# Minibinder contacts along a loop and helical face of a DUF86 protein

A phenylalanine in a loop is the most distinctive residue of this site on the target, a DUF86 domain-containing protein. Beside it runs a helical face of hydrophobic and charged side chains. None of the binders described here has been made or assayed, and all structures and binding effects are computed.

Target sequence: MKKDKAYLKDMLDAISDIEMFIAKVNEAEFHKNKEKKYAVVRALEIIGEAAKNLSKELRAKHKDIHWKDIAGMRDKLIHAYFGIKWELVWQTVKNKIPELKNHLLKISAEQNG

Starting binder sequence: MLTFEEEVEQMTVDELKVALKEKDKELDETTAAYNSGTATRAEAKEANDKAMTVAFNLAFSFQ

Backbone model:
Amino acid sequence: MKKDKAYLKDMLDAISDIEMFIAKVNEAEFHKNKEKKYAVVRALEIIGEAAKNLSKELRAKHKDIHWKDIAGMRDKLIHAYFGIKWELVWQTVKNKIPELKNHLLKISAEQNG
Amino acid sequence: MLTFEEEVEQMTVDELKVALKEKDKELDETTAAYNSGTATRAEAKEANDKAMTVAFNLAFSFQ
Repeated sequence: MKKDKAYLKDMLDAISDIEMFIAKVNEAEFHKNKEKKYAVVRALEIIGEAAKNLSKELRAKHKDIHWKDIAGMRDKLIHAYFGIKWELVWQTVKNKIPELKNHLLKISAEQNG
Repeated sequence: MLTFEEEVEQMTVDELKVALKEKDKELDETTAAYNSGTATRAEAKEANDKAMTVAFNLAFSFQ
């Protein structure tokens, strides 16, 4: 309830940060920019952690989002002993994060209504 | 012939869940083999990349 609003805000704020980090870069520039690469990874970890902390009630209401698997994504990043697949990170932030954002905005509007 | 990434992109959620379990197991086995000297770092990195690919595709496969 109130905790859910804070976690949803954390996820949306992290997405806003990702958008800012990549706003003026293409894929080649992203791969060359170590600071932006790790800033994006940190934002993805925040999204996964926030998703893990959402209430069971909210998660059950919105099963089209794979909440546990978003948290699993974070674990892959944290435990990437053999390195992070940076092409996957780029594709995720360019092609998947916008769709997650739209889902989260709808959920956030329901929480305010 | 599809690349692994292309194959994963075409998987259903149920297929991705199965694939994740399989790739996680393969990564565990390949990591153990790398630590014992019977697998190369490149082989272990490939197993890691595949597990990560499946995990991310499942996470963001909005139904």

The 63-residue binder has three helices and a short C-terminal tail. Helices 2 and 3 surround the target's loop phenylalanine, F82, and helix 3 continues across target M73, L77, L88 and T92. The tail ends near target H66 and H103, while binder E5 and D24 form salt bridges with target K85 and K76. All mutations are in the binder. Each candidate is built from and compared with the reference, the best design up to that point.

## The F82 loop and the hydrophobic face

T31I/R41K is predicted to weaken binding greatly. In the reference, T31 in helix 2 and R41 in helix 3 both lie against target F82, whereas the candidate has no reliably modelled complex. Both substitutions look modest, but isoleucine is bulkier than threonine and lysine lacks arginine's flat guanidinium group, so either could spoil the fit around the ring. The starting design remains the reference.

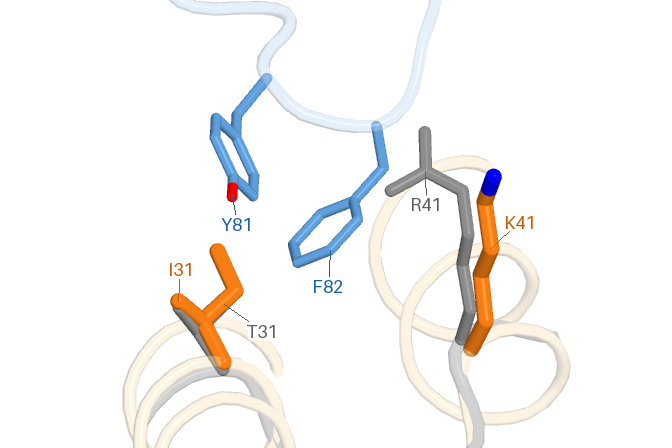
T31I/R41K laid onto the earlier design's pose near target Y81 and F82, with old side chains in gray, new ones in orange and target residues in blue. Here and below, any dashes link polar atoms that lie close in one sampled model; the description keeps to bonds found in a majority of the models.

E5K/F56M probably impairs binding, according to the prediction. In helix 1, the charge reversal removes the salt bridge to target K85, and K5 only grazes target Q91. In helix 3, F56 covers target M73, L77, L88 and T92, while the slimmer methionine loses L77. Either loss could account for the decline, and neither mutation is kept.

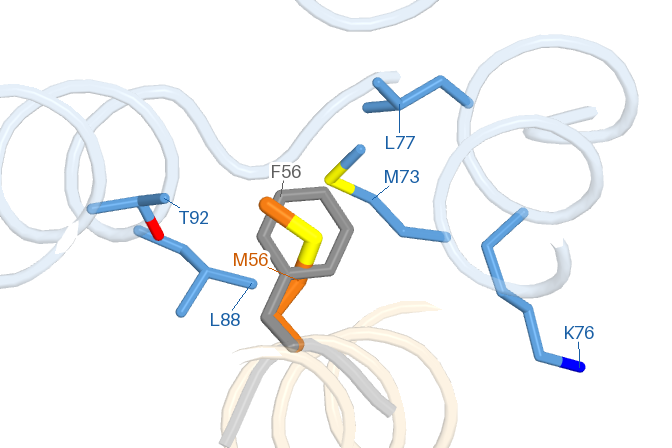
F56M with target M73, K76, L77, L88 and T92.

It seems that F56H/L58E, placed in the reference, is highly unfavorable to predicted binding. No dependable binding mode emerges. Histidine brings a polar ring to the largely hydrophobic patch under F56, and glutamate puts a negative charge where L58, also in helix 3, rests against target D69. Both are plausible causes, and the pair is discarded.

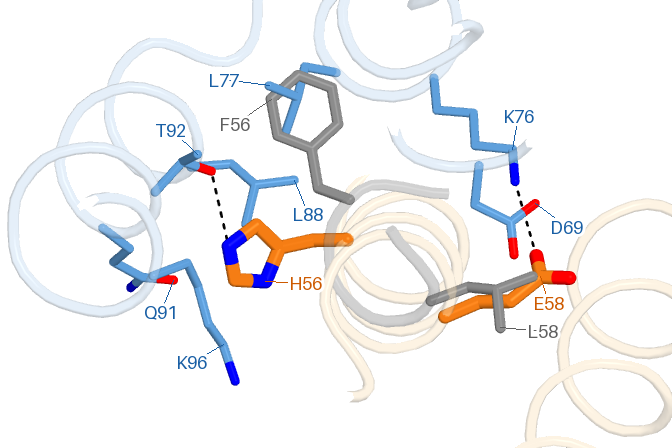
F56H/L58E with target D69, K76, L77, L88, Q91, T92 and K96.

The computed effect of Q10N/F62P on binding is strongly negative. Q10 in helix 1 has no lasting target contact, but F62 in the tail sits among target I65, E99, L100 and H103. Proline removes that ring and restricts the backbone, making it the likelier reason that the candidate cannot be placed with confidence. The reference is unchanged.

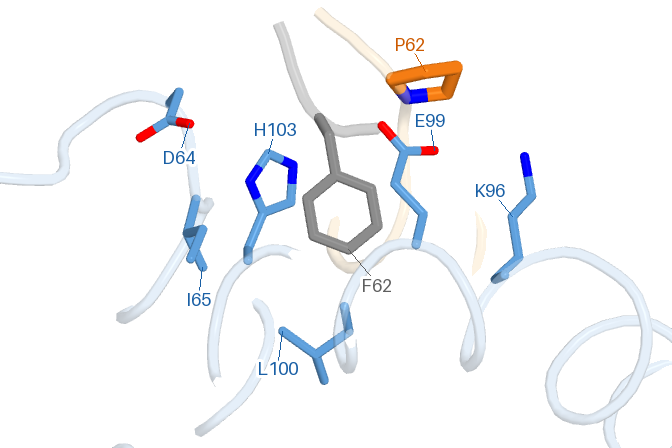
F62P with target D64, I65, K96, E99, L100 and H103.

Against the reference, A44W/F56M is predicted to bind far more weakly. The prediction settles on no reliable complex. A44 in helix 3 lies directly against target F82, where tryptophan may have no room. Because the earlier candidate carrying F56M retains its binding mode, W44 probably adds a penalty of its own. The pair is dropped.

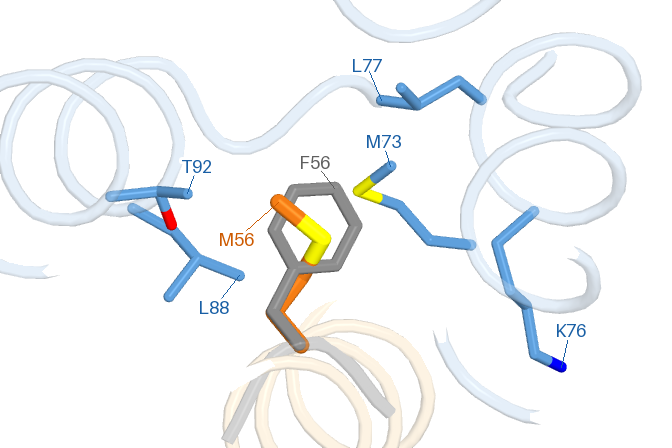
F56M with target M73, K76, L77, L88 and T92.

## K85, H66 and the binder's C-terminal end

E5D/V13T strengthens predicted binding to the target. The shorter aspartate preserves the salt bridge to target K85, and T13 in helix 2 touches target H66 as valine does. Threonine's hydroxyl may suit the polar histidine, but the unchanged contacts do not explain the gain or assign it to either mutation. This candidate becomes the reference.

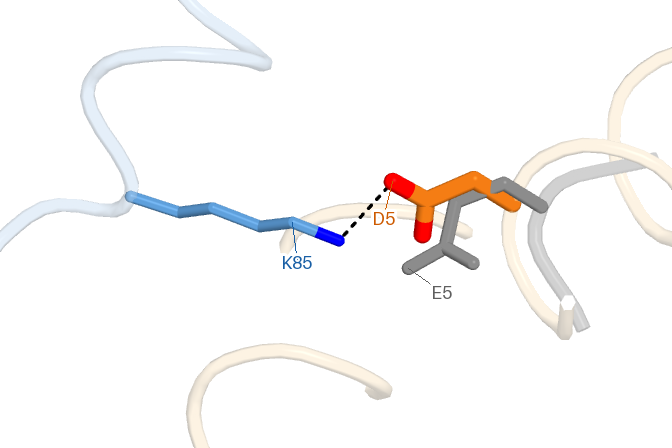
E5D with target K85.

R41F/F62M is expected to impair binding severely. The reference holds R41 against target F82 and F62 against target E99, L100 and H103, but the candidate's placement is uncertain. Phenylalanine may lack arginine's reach and flexibility at position 41, and methionine offers no flat ring at position 62. Neither is carried forward.

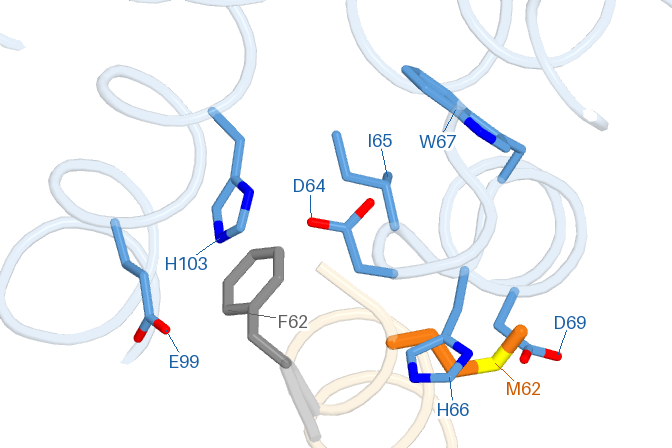
R41F/F62M's position 62 laid onto the earlier design's pose, with target D64, I65, H66, W67, D69, E99 and H103.

In the reference, D49S/L58F appears unfavorable to predicted binding. S49 in helix 3 forms a hydrogen bond with target K85, which D49 also contacts, but gives up the complementary charge. F58 retains target D69 and adds contact and a backbone hydrogen bond with H66, while binder F60 gains target I70.

Farther away, binder T31 leaves target F82, binder M52 leaves target I84, and binder N48 loses its hydrogen bond to the target's G83 backbone. Gains at one end of helix 3 may therefore come at the expense of the other. The reference stays.

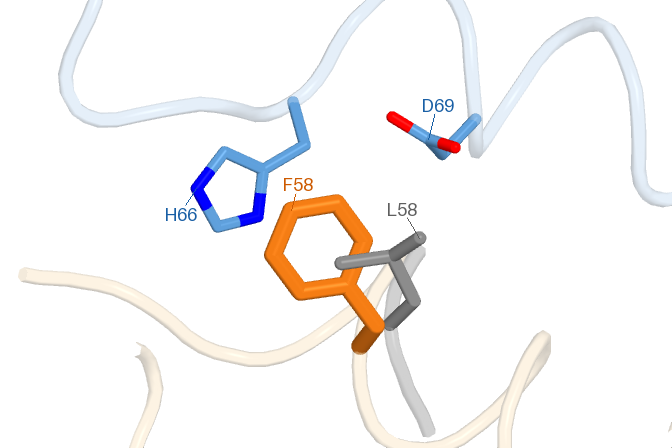
L58F with target H66 and D69.

L20I/F60R has a strongly negative computed effect on binding. In the reference, L20 in helix 2 only brushes target K76, while F60 in helix 3 nestles among target M73, T92, K96, I97 and L100. The candidate docks differently, with I20 against target E35 and R60 against target D17 and F21, forming a salt bridge with D17. Arginine likely fits the original, mostly nonpolar pocket poorly, and the pair is not kept.

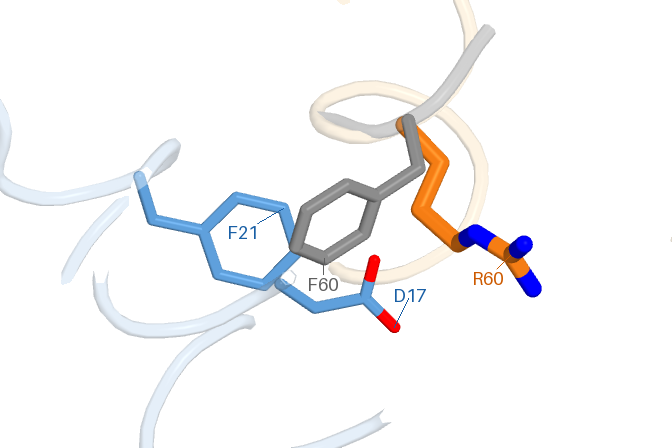
F60R with target D17 and F21, with the old binder laid onto the new pose.

Compared with the reference, A59H/F60I gives far weaker predicted binding. No trustworthy arrangement is found. A59 in helix 3 sits close against target D69 and I70, probably leaving little space for histidine. Isoleucine keeps position 60 hydrophobic, but its branched shape may not fill the space of a ring. Both are set aside.

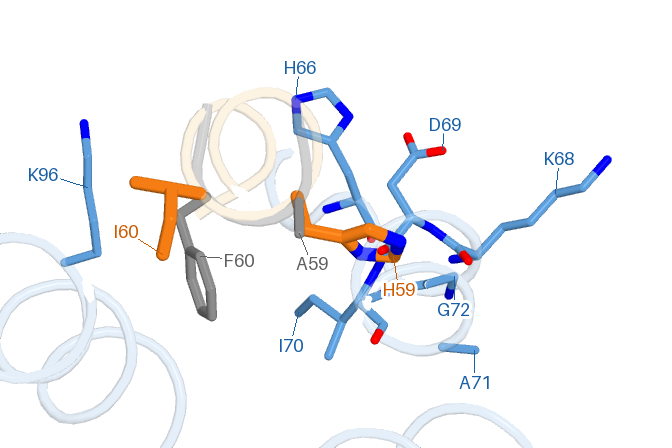
A59H/F60I laid onto the earlier design's pose, with target H66, K68, D69, I70, A71, G72, M73 and K96.

T53L/F62S is predicted to weaken binding sharply. The modelled complex is again unreliable. Leucine cannot make the hydrogen bond that T53 in helix 3 forms with target K85, and serine is too small to replace F62 against target E99, L100 and H103. Their shares of the loss cannot be separated, and the reference stands.

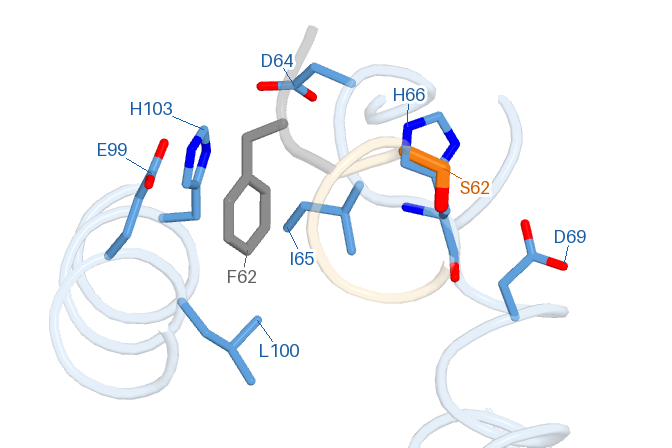
F62S laid onto the earlier design's pose, with target D64, I65, H66, D69, E99, L100 and H103.

D5Y/L58V probably makes no difference to predicted binding. Y5 rests against target K85 in place of the salt bridge, and V58 still touches target D69. Binder T53 loses its hydrogen bond to K85, and binder F60 loses target L100. Unless the mutations offset each other, the salt bridge is replaceable and a smaller aliphatic residue suffices at position 58. With no gain, the reference is retained.

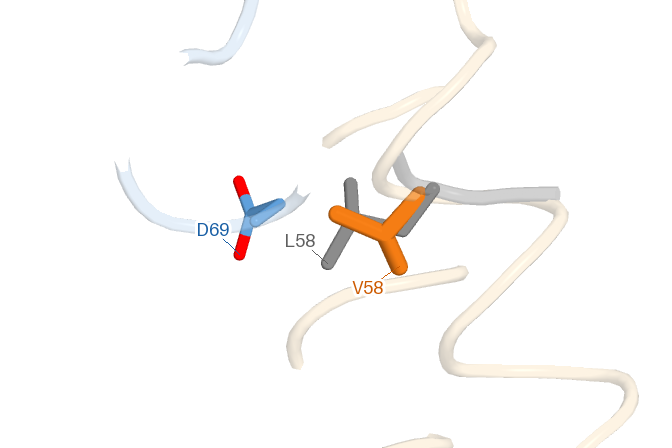
L58V with target D69.

S61K/Q63N seems favorable to predicted binding when introduced into the reference. In the tail, K61 keeps serine's backbone hydrogen bond to target H66 and also lies against that histidine. The terminal Q63 only skims H66, and N63 lightly touches target K63, D64 and H66. The longer side chain at position 61 may contribute, although it is not tested alone and binder F60 loses target L100. This candidate becomes the reference.

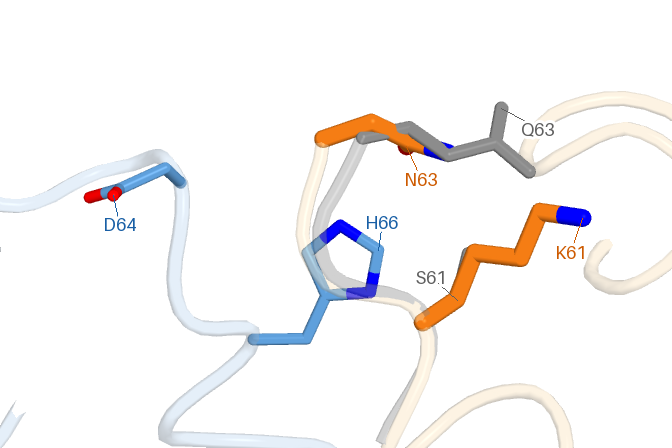
S61K/Q63N with target D64 and H66.

## Helix 3 from end to end

The predicted effect of F56V/L58Y on binding is strongly negative. V56 reaches target L88 and T92 but loses M73 and L77. Y58 adds side-chain contact with target H66 to the existing backbone hydrogen bond and D69 contact. Binder M52 gains target K76 and L77, and binder F60 regains L100, but binder T13 leaves H66.

The T31 contact with target F82 and the N48 hydrogen bond to target G83 also disappear, as in the L58F candidate. A ring at position 58 may thus shift the binder, compounding an underfilled patch at position 56. The pair is discarded.

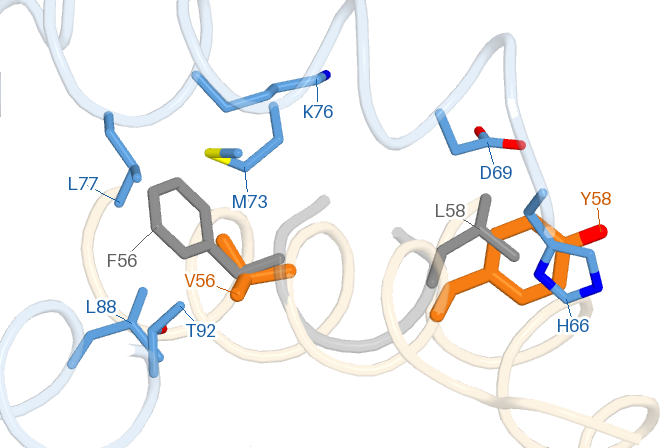
F56V/L58Y with target H66, D69, M73, K76, L77, L88 and T92.

Relative to the reference, N48V/F62E is computed to bind far more weakly. Valine cannot reproduce the hydrogen bond from N48, which lies beside target F82, to the G83 backbone. Glutamate would put a negative charge near target E99 in place of the F62 ring. The binder moves to another position, where V48 grazes target R74 and E62 lies near the like charge of target E35. Neither mutation is retained.

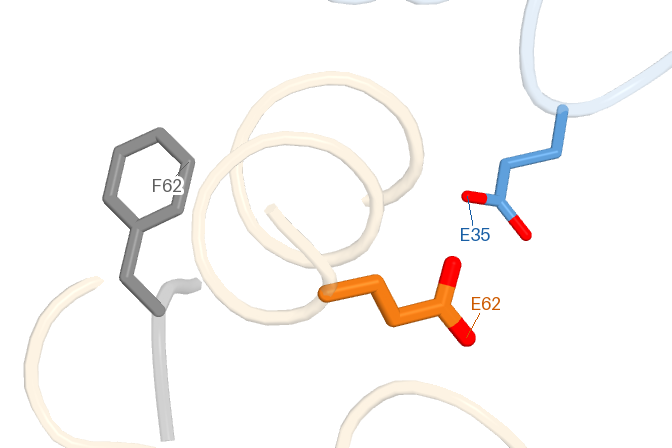
F62E with target E35, with the old binder laid onto the new pose.

F56A/N63Q greatly weakens predicted binding to the target. A56 touches target M73 and L88 but loses L77 and T92, and Q63 makes no persistent contact. Since glutamine occupies position 63 in earlier references, removal of the F56 ring is the likelier main cause. The reference is unchanged.

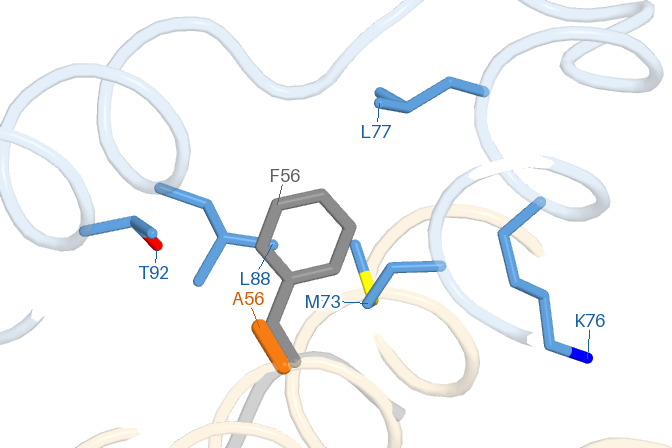
F56A with target M73, K76, L77, L88 and T92.

N48Q/A55S probably improves binding, by the prediction. Q48 keeps the contact with target F82 and the hydrogen bond to the G83 backbone, while adding contact with A80 and hydrogen bonds to the backbones of Y81 and F82. S55 in helix 3 touches target K76 as alanine does. Binder K45 gains target G83, whereas binder M52 loses I84 and the K61 side chain leaves H66.

Glutamine's extra methylene plausibly carries its amide farther along the loop, although S55 may share the credit. This candidate becomes the reference.

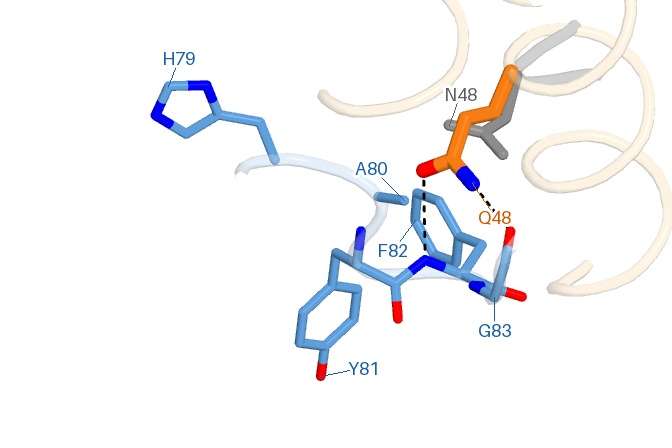
N48Q with target H79, A80, Y81, F82 and G83.

A51V/F56Y appears highly unfavorable to the reference's predicted binding. The candidate has no well-defined placement. A51 in helix 3 only just reaches target K76, and a branched valine may crowd that spot or strain the helix. Tyrosine preserves the ring at position 56 but may bury a hydroxyl without a partner. The pair is not adopted.

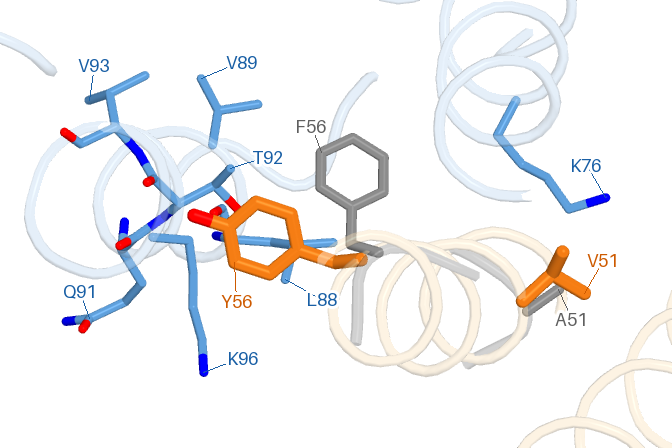
A51V/F56Y laid onto the earlier design's pose, with target K76, L88, V89, Q91, T92, V93 and K96.

## The complete interface

The best design carries E5D/V13T/N48Q/A55S/S61K/Q63N. It is predicted to bind far better than the starting design, and its interface is modelled with confidence.

Final binder sequence: MLTFDEEVEQMTTDELKVALKEKDKELDETTAAYNSGTATRAEAKEAQDKAMTVSFNLAFKFN

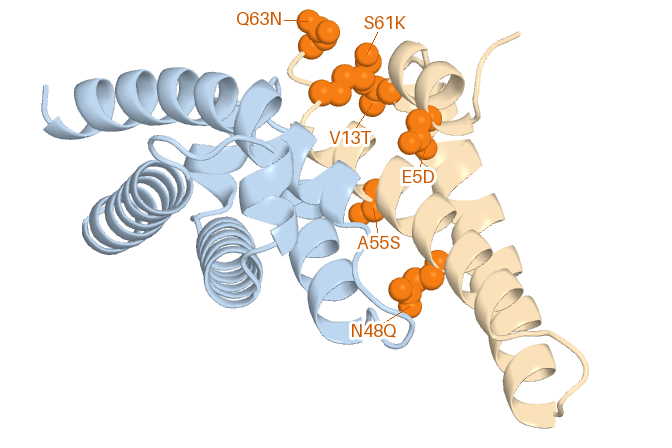
The whole final complex, with the target in pale blue, the binder in pale orange and side chains that differ from the start as orange spheres.

The predictions favor phenylalanine at three binder positions: F56 over target M73, L77, L88 and T92; F60 among target M73, T92, K96 and I97; and F62 against target E99, L100 and H103. Every candidate that replaces one of them is predicted to bind less well, although each also carries a second mutation.

Around target F82, the predictions favor retaining binder T31, R41 and the small A44, alongside Y34 and K45, with glutamine at position 48 to hydrogen-bond with the loop backbone. The favored design meets target K85 with binder D5, D49 and T53, and target K76 with binder D24 and S55. Near target H66 and D69, it uses binder T13 and K61, an aliphatic residue at position 58 and alanine at position 59.

The results argue against larger side chains at binder positions 44, 51 and 59, rings or negative charge at position 58, and smaller, polar or charged substitutes for the phenylalanines. The predicted gains come from polar substitutions around the hydrophobic contacts, with all three rings left in place.